Reading a minibinder's interface with PqiC

The binder covers a patch of the intermembrane transport lipoprotein PqiC made mostly of loops, with short stretches of strand and helix between them. The patch mixes aromatic rings, exposed backbone and acidic side chains. The 64-residue binder meets it mainly with its second helix, helped by its third.

The target sequence: MKKWLVTIAALWLAGCSSGEINKNYYQLPVVQSGTQSTASQGNRLLWVEQVAVPDYLAGNGVVYQTSDVKYVIANNNLWASPLDQQLRNTLVANLSTQLPGWVVASQPLGSAQDTLNVTVTEFNGRYDGKVIVSGEWLLNHQGQLIKRPFRLEGVQTQDGYDEMVKVLAGVWSQEAASIAQEIKRLP

The starting binder: DEDDFLSADGEESKKKIDKYLDKKFPKKSPAKRTARMLAEDKNYNIPKKELEKLVKYYKEKEKQ

The two are predicted to dock like this:
């Protein structure tokens, strides 16, 4: 009689039923990068229209790269709201502090506005101890199109998904500062 | 033996796994962090054999 096979099968089923009793939810913090006023004022208008993410970043799980081509989408460490919305909201906040004399918003501002669209391609931790933030942005400045790629790295020095999220937010803030510098150079 | 790291107390499982990882990776390293983060996402509910496979894999990656 194969009673030990039934016992093994029961252990497999019981193992599947008890896996998710503790979940963590993360929001990207807004990383301040200057002493500029938080109030947006001025005649120059910037609409951050979209921050797009690829499908593997569009789910709820925080993404970690475990090898050159393999990724794990976390089961118990989740974004508290969609990542694309968090990236747009934190980008608007960071650009508002970096662009005095501009009104930066996530809604349309009027016909005289500039528009910014960002496509993120990487936003994850890596098994080599780094985080990666990469993509490209497209600015429509008074009819002139300006397109820039970015690929930024940060170093994760402490363990944990909460530390990884903090480092990612810092690197995202560095990209926001880079975009702001490019915008400041516009005529 | 097979489930030495698992316990009803998740804090106890974490302590056993941390002790094992500290033994296998005596210095801070990206490999140690990765193994700990993967165990963390499982709420430290990971069979000993699975953790041993992760450790073996990332020790090999350290050599590269």
């Amino acid at each position: 009689m194969k009673k030990w096979l039934v016992t093994i099968a029961a252990l497999w089923l019981a193992g599947c039923s008890s896996g998710e009793i503790n979940k963590n939810y993360y929001q990207l913090p807004v990383v301040q990068s200057g002493t500029q006023s938080t109030a947006s004022q001025g005649n120059r208008l910037l609409w951050v229209e979209q921050v797009a993410v690829p499908d593997y970043l569009a789910g709820n799980g925080v993404v970690y790269q475990t090898s050159d081509v393999k990724y794990v989408i976390a089961n118990n460490n989740l974004w508290a709201s969609p990542l694309d919305q968090q990236l747009r909201n934190t980008l608007v906040a960071n650009l508002s502090t970096q662009l005095p004399g501009w009104v930066v918003a996530s809604q349309p501002l009027g016909s005289a506005q500039d528009t910014l669209n960002v496509t993120v391609t990487e936003f994850n931790g890596r098994y080599d101890g780094k985080v990666i933030v990469s993509g490209e942005w497209l600015l429509n400045h008074q009819g002139q199109l300006i397109k820039r790629p970015f690929r930024l790295e940060g170093v994760q020095t402490q363990d944990g998904y909460d530390e990884m999220v903090k480092v990612l937010a810092g690197v995202w803030s560095q990209e926001a500062a880079s975009i702001a510098q490019e915008i400041k150079r516009l005529p | 033996d097979e489930d030495d790291f698992l316990s009803a107390d998740g804090e106890e499982s974490k302590k056993k796994i941390d002790k094992y990882l500290d033994k296998k990776f005596p210095k801070k390293s990206p490999a140690k962090r990765t193994a700990r983060m993967l165990a963390e996402d499982k709420n430290y509910n990971i069979p000993k054999k699975e953790l041993e496979k992760l450790v073996k894999y990332y020790k090999e990656k350290e050599k590269q």

Every structure and outcome here is a computer prediction, and none has been measured in an experiment. Each design is compared with the reference, the best design so far, and edits carry forward only when their design replaces it.

Changing proline 30 to tyrosine in the binder's second helix likely leaves it on par with the reference. Pro30 rests against the target's Asp128 and Gly129, while the tyrosine lies against Tyr127 and Asp128. The binder shifts, and its Arg33 trades target Gln156 and a hydrogen bond to Thr157 for Tyr127 and Asp128. These exchanges seem to cancel, and the reference stands.

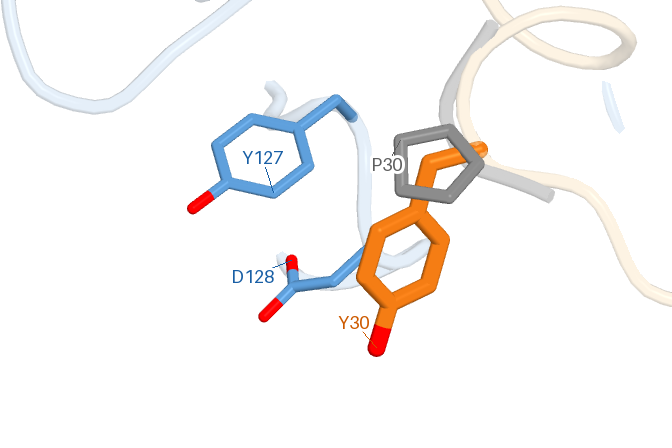
Proline 30 to tyrosine beside target Tyr127 and Asp128, with the old side chain gray, the new one orange and target residues blue. The close-ups each come from a single predicted structure, whose polar contacts are dashed; the text counts only contacts that most of the models share.

The design with arginine 33 to glutamate and asparagine 43 to serine behaves as a severely compromised binder in the prediction. The binder's Arg33 normally hydrogen-bonds to the backbone of target Gln156 and Thr157 and forms a salt bridge with Asp159. Its loop residue Asn43 bonds to the backbone of target Asn22. The edited binder cannot be placed reliably. Glutamate facing Asp159 suggests repulsion, though the serine may contribute.

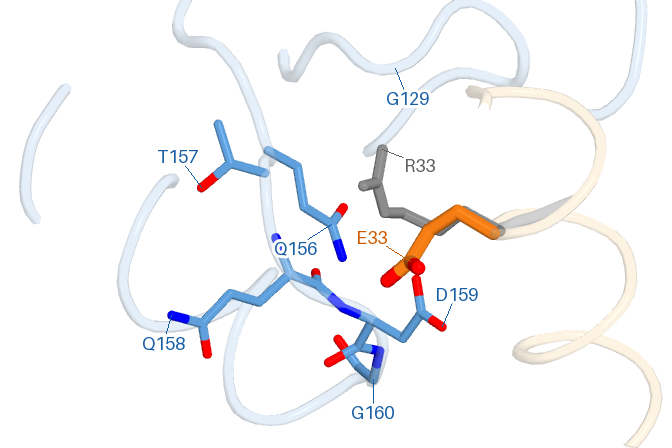
Arginine 33 to glutamate, overlaid on the reference pose by the target's Gln156 to Gly160 loop.

In silico, aspartate 41 to histidine with tyrosine 58 to leucine should sharply lower affinity. The binder's Asp41 hydrogen-bonds to the backbone of target Asn75, Asn76 and Asn77, and to the Asn77 side chain. Tyr58, on the binder's third helix, bonds to the backbone of target Thr66. Histidine is bulkier than aspartate and leucine has no hydroxyl, so either could explain why no dependable binding position emerges.

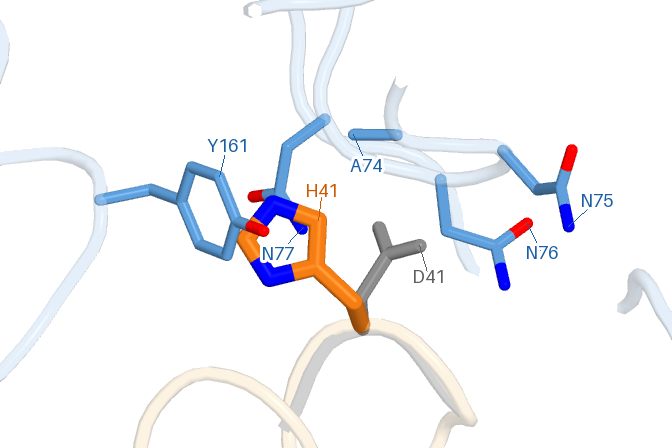
Aspartate 41 to histidine, overlaid on the reference pose near target Asn75, Asn76 and Asn77.

The predicted consequence of leucine 38 to tyrosine with glutamate 40 to lysine is weakened binding. The binder's Leu38 nestles against target Thr66 and Val72, but the tyrosine finds no lasting contact, perhaps because the ring fits poorly there. Glu40 only grazes the target, whereas lysine reaches its Asp159 and Gly160. That gain apparently does not cover the losses, which include the hold of binder Arg33 on Thr157.

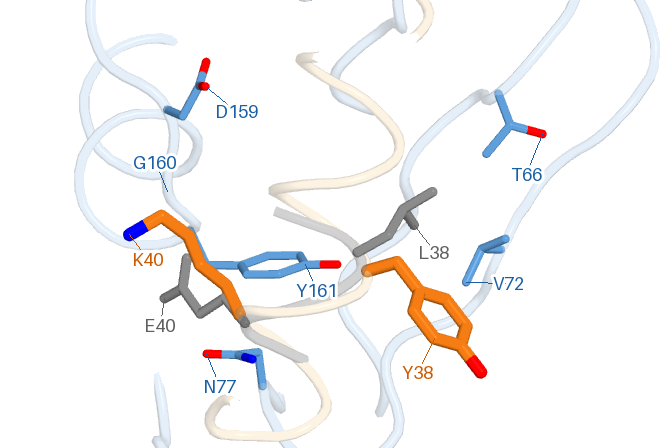
Leucine 38 to tyrosine and glutamate 40 to lysine, with target Thr66, Val72, Asp159 and Gly160.

With proline 30 to leucine and methionine 37 to lysine, predicted binding comes out far weaker than for the reference. The binder's Met37 sits among target Tyr64, Gly160, Tyr161 and Met164, a largely nonpolar cluster where a charge would be costly. The new complex is too uncertain to read. Since position 30 has already accepted tyrosine, lysine is the likelier cause, though it is not tested alone.

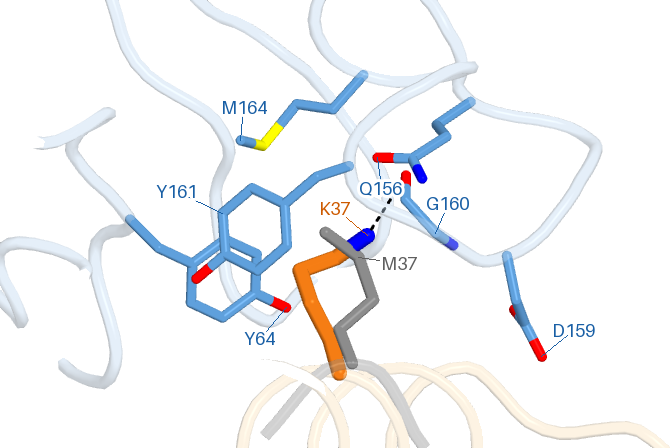
Methionine 37 to lysine among target Tyr64, Gly160, Tyr161 and Met164.

Bearing lysine 28 to tyrosine and aspartate 41 to valine, the binder is expected to bind much less strongly. Its loop residue Lys28 merely brushes target Thr157, so it has little contact to lose. Valine, however, cannot make the side-chain hydrogen bonds of Asp41 to the target's asparagines. That plausibly explains why the binder finds no convincing placement.

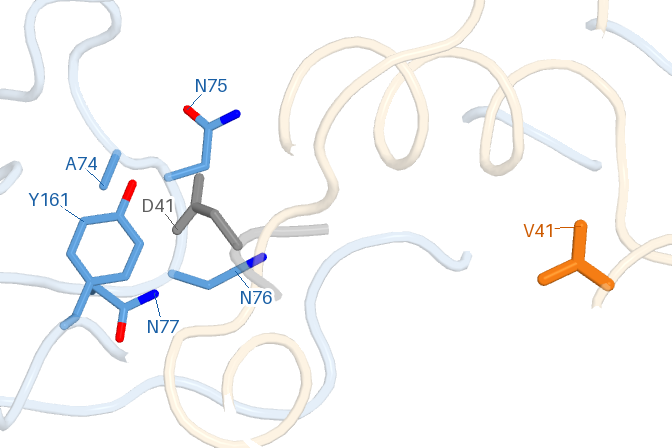
Aspartate 41 to valine, overlaid on the reference pose near target Ala74 to Asn77.

Arginine 36 to phenylalanine with tyrosine 57 to glutamine likely makes a poorer binder than the reference. Phenylalanine lies against target Asp159 and Gly160 but cannot keep the Arg36 salt bridge to Asp159, which binder Lys32 now makes instead. Glutamine loses the faint touch of Tyr57 on target Thr66 and Ser67, and binder Leu38 and Lys61 lose contacts too. The cost could come from either edit.

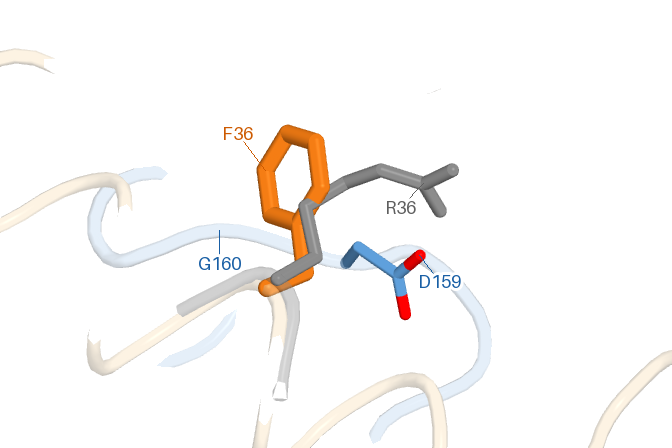
Arginine 36 to phenylalanine beside target Asp159 and Gly160.

The design with glutamate 40 to arginine and tyrosine 58 to methionine is modelled as a compromised binder. Neither new side chain holds a contact with the target. Glu40 has little to give up in this reference, while Tyr58 has its hydrogen bond to target Thr66 and its contact with Tyr127. Losing the tyrosine therefore looks like the larger cost.

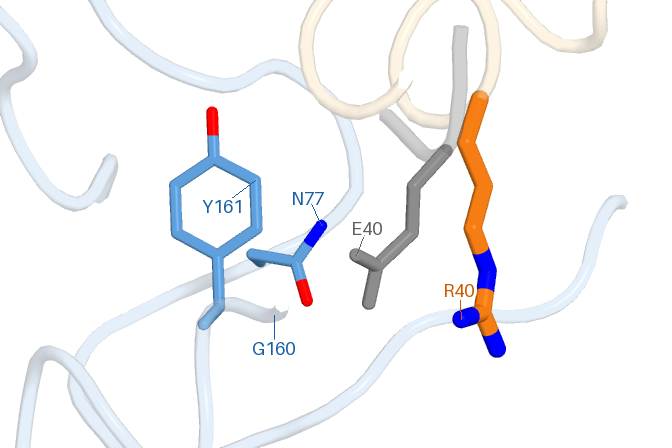
Glutamate 40 to arginine near target Asn77, Gly160 and Tyr161.

In silico, proline 30 to arginine with aspartate 41 to asparagine should lower affinity. Arginine lies against target Tyr127 and Asp128, and the binder shifts, much as it does with tyrosine there. Asparagine keeps hydrogen bonds to target Asn75 and Asn76 but loses Asn77 and Tyr161. Even this close mimic seems an incomplete substitute, perhaps because a carboxylate is better at accepting several hydrogen bonds at once.

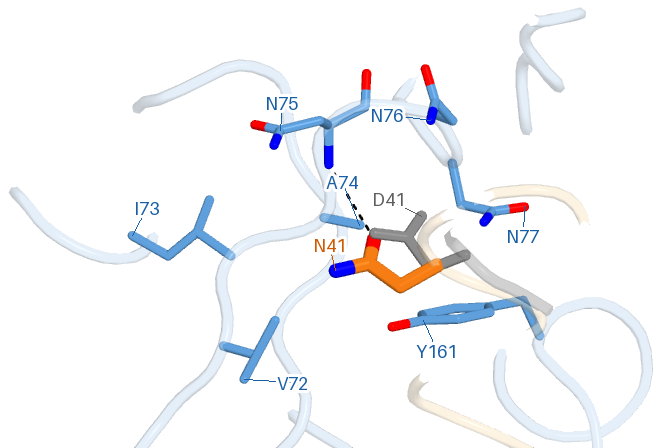
Aspartate 41 to asparagine, with target Ala74 to Asn77 and Tyr161.

The predicted consequence of aspartate 9 to serine with alanine 35 to leucine is strengthened binding. Neither position, one in a loop and one in the second helix, holds a target contact before or after. Binder Pro30 and Arg33 pick up target Tyr127 while giving up Asp128 and Gln156 respectively, but the contacts do not explain the gain. This design becomes the reference, with both edits.

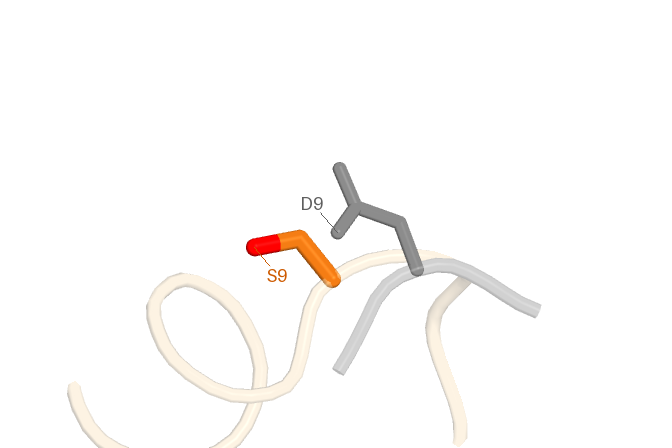
Aspartate 9 to serine, with no target residue close enough to draw.

With lysine 32 to arginine, computed binding comes out stronger than for the reference. The binder's Lys32 has no stable partner, whereas arginine forms a salt bridge with target Asp159, displacing those from binder Arg33 and Arg36. Its longer reach and broad charged tip may suit that aspartate better from this turn of the helix. The edit acts alone, so it earns the credit, and it joins the reference.

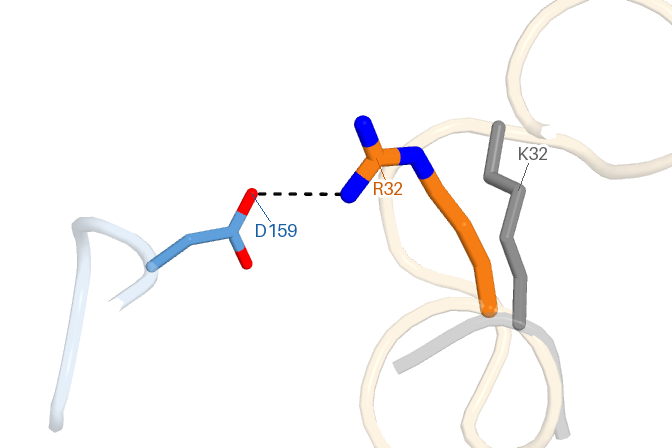
Lysine 32 to arginine beside target Asp159.

Bearing glutamate 40 to tyrosine and aspartate 41 to glycine, the binder is predicted to bind far less strongly. In this reference Glu40 hydrogen-bonds to the backbone of target Tyr161. Tyrosine loses that bond but spreads over Asp159, Gly160 and Tyr161. Glycine offers only backbone bonds to target Asn75 and Asn76, and it can loosen a helix. Binder Arg32 also loses its salt bridge, so several losses may add up.

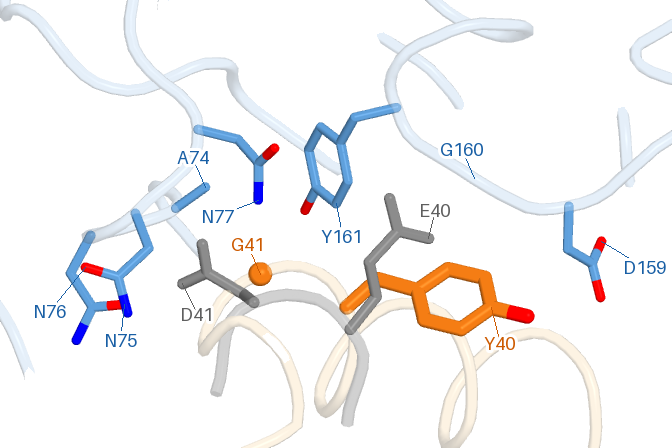
Glutamate 40 to tyrosine and aspartate 41 to glycine, with target Ala74 to Asn77 and Asp159 to Tyr161.

Leucine 35 to alanine with lysine 61 to leucine likely makes a better binder than the reference. Position 35 returns to its original residue, still without a target contact. On the third helix, Lys61 has by now lost touch with target Tyr127, and leucine settles against that residue. A nonpolar side chain on an aromatic ring is a plausible source of the gain, although the edits are not separated. Both pass into the new reference.

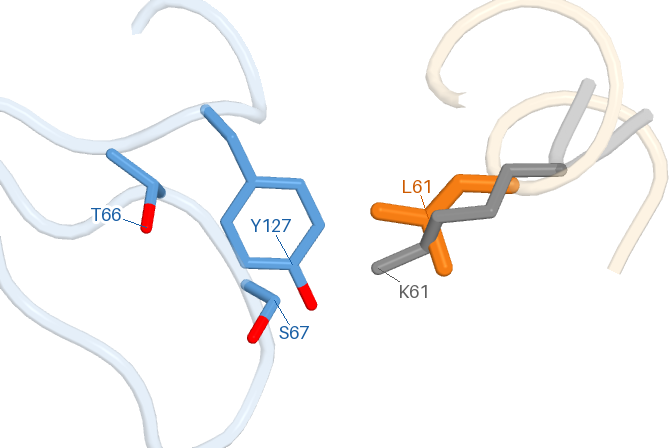
Lysine 61 to leucine near target Thr66, Ser67 and Tyr127, with the old binder overlaid on the new pose.

The design with tyrosine 58 to glutamate behaves as a compromised binder in the prediction. The binder's Tyr58 leans on target Thr66 and hydrogen-bonds to its backbone. Glutamate does neither, and the binder shifts. This lone edit agrees with the leucine and methionine designs, suggesting that the position needs a ring carrying a hydrogen-bond donor.

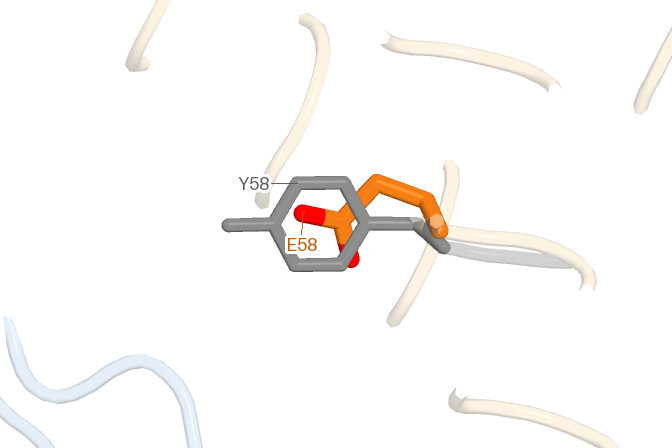
Tyrosine 58 to glutamate, with the old binder overlaid on the new pose and no target residue close enough to draw.

In silico, arginine 32 to asparagine with glutamate 40 to aspartate should greatly lower affinity. The short, neutral asparagine loses the salt bridge to target Asp159, although binder Arg36 forms one instead. Aspartate keeps the bond to the backbone of target Tyr161 but no longer rests against that residue. Losing Arg32 fits its earlier benefit, though the shorter acid may share the blame.

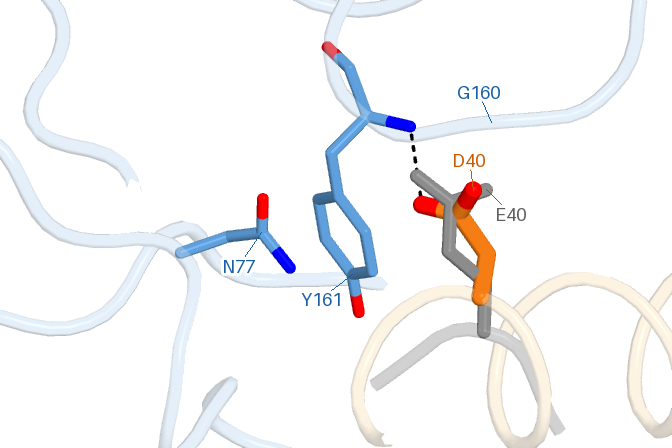
Glutamate 40 to aspartate near target Asn77, Gly160 and Tyr161.

The predicted consequence of aspartate 41 to leucine is greatly weakened binding. Leucine touches target Val72 and Ala74 and makes a backbone bond to Asn75, but the side-chain hydrogen bonds to the asparagine stretch are gone. Here position 41 changes alone, and nonpolar contact appears to be a poor trade for that polar network.

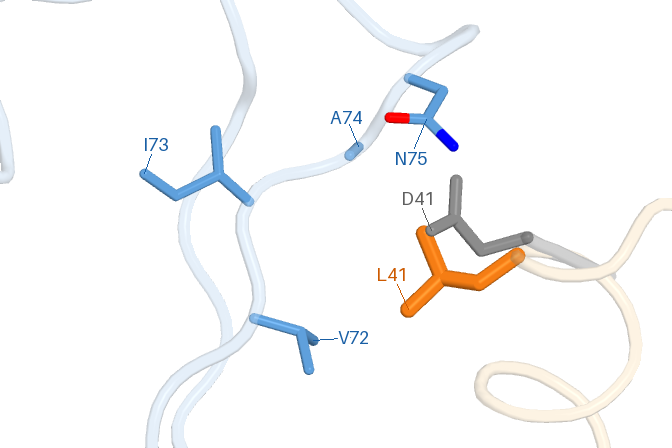
Aspartate 41 to leucine by target Val72 to Asn75, with the old binder overlaid on the new pose.

The best design overall carries aspartate 9 to serine, lysine 32 to arginine and lysine 61 to leucine. It is predicted to bind far better than the start, with a confidently modelled interface.

Its sequence: DEDDFLSASGEESKKKIDKYLDKKFPKKSPARRTARMLAEDKNYNIPKKELEKLVKYYKELEKQ

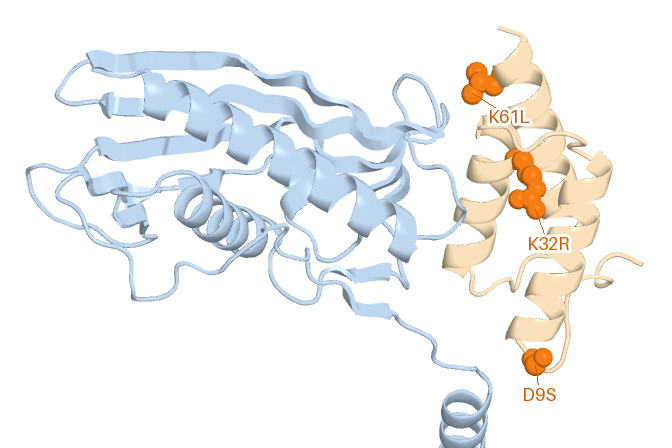
The final complex, with the target pale blue, the binder pale orange and side chains that differ from the start as orange spheres.

Against PqiC, the predictions favor a second helix that keeps Asp41 bonded to the target's Asn75 to Asn77, since every design replacing it does worse. They favor arginine at binder position 32 for target Asp159, and Tyr58 for the backbone of target Thr66. Paired edits give softer support to binder Arg33 and Arg36 along the Asp159 loop, Glu40 beside Tyr161, and nonpolar side chains elsewhere: Met37 in the Tyr64 and Met164 cluster, Leu38 at Val72, and Leu61 on Tyr127. Position 30 tolerates tyrosine, and Ser9 has no evident interface role. The changes to avoid appear to be an acid at 33, a charge at 37, a large ring at 38, and any swap that gives up the hydrogen bonds of Asp41 or Tyr58.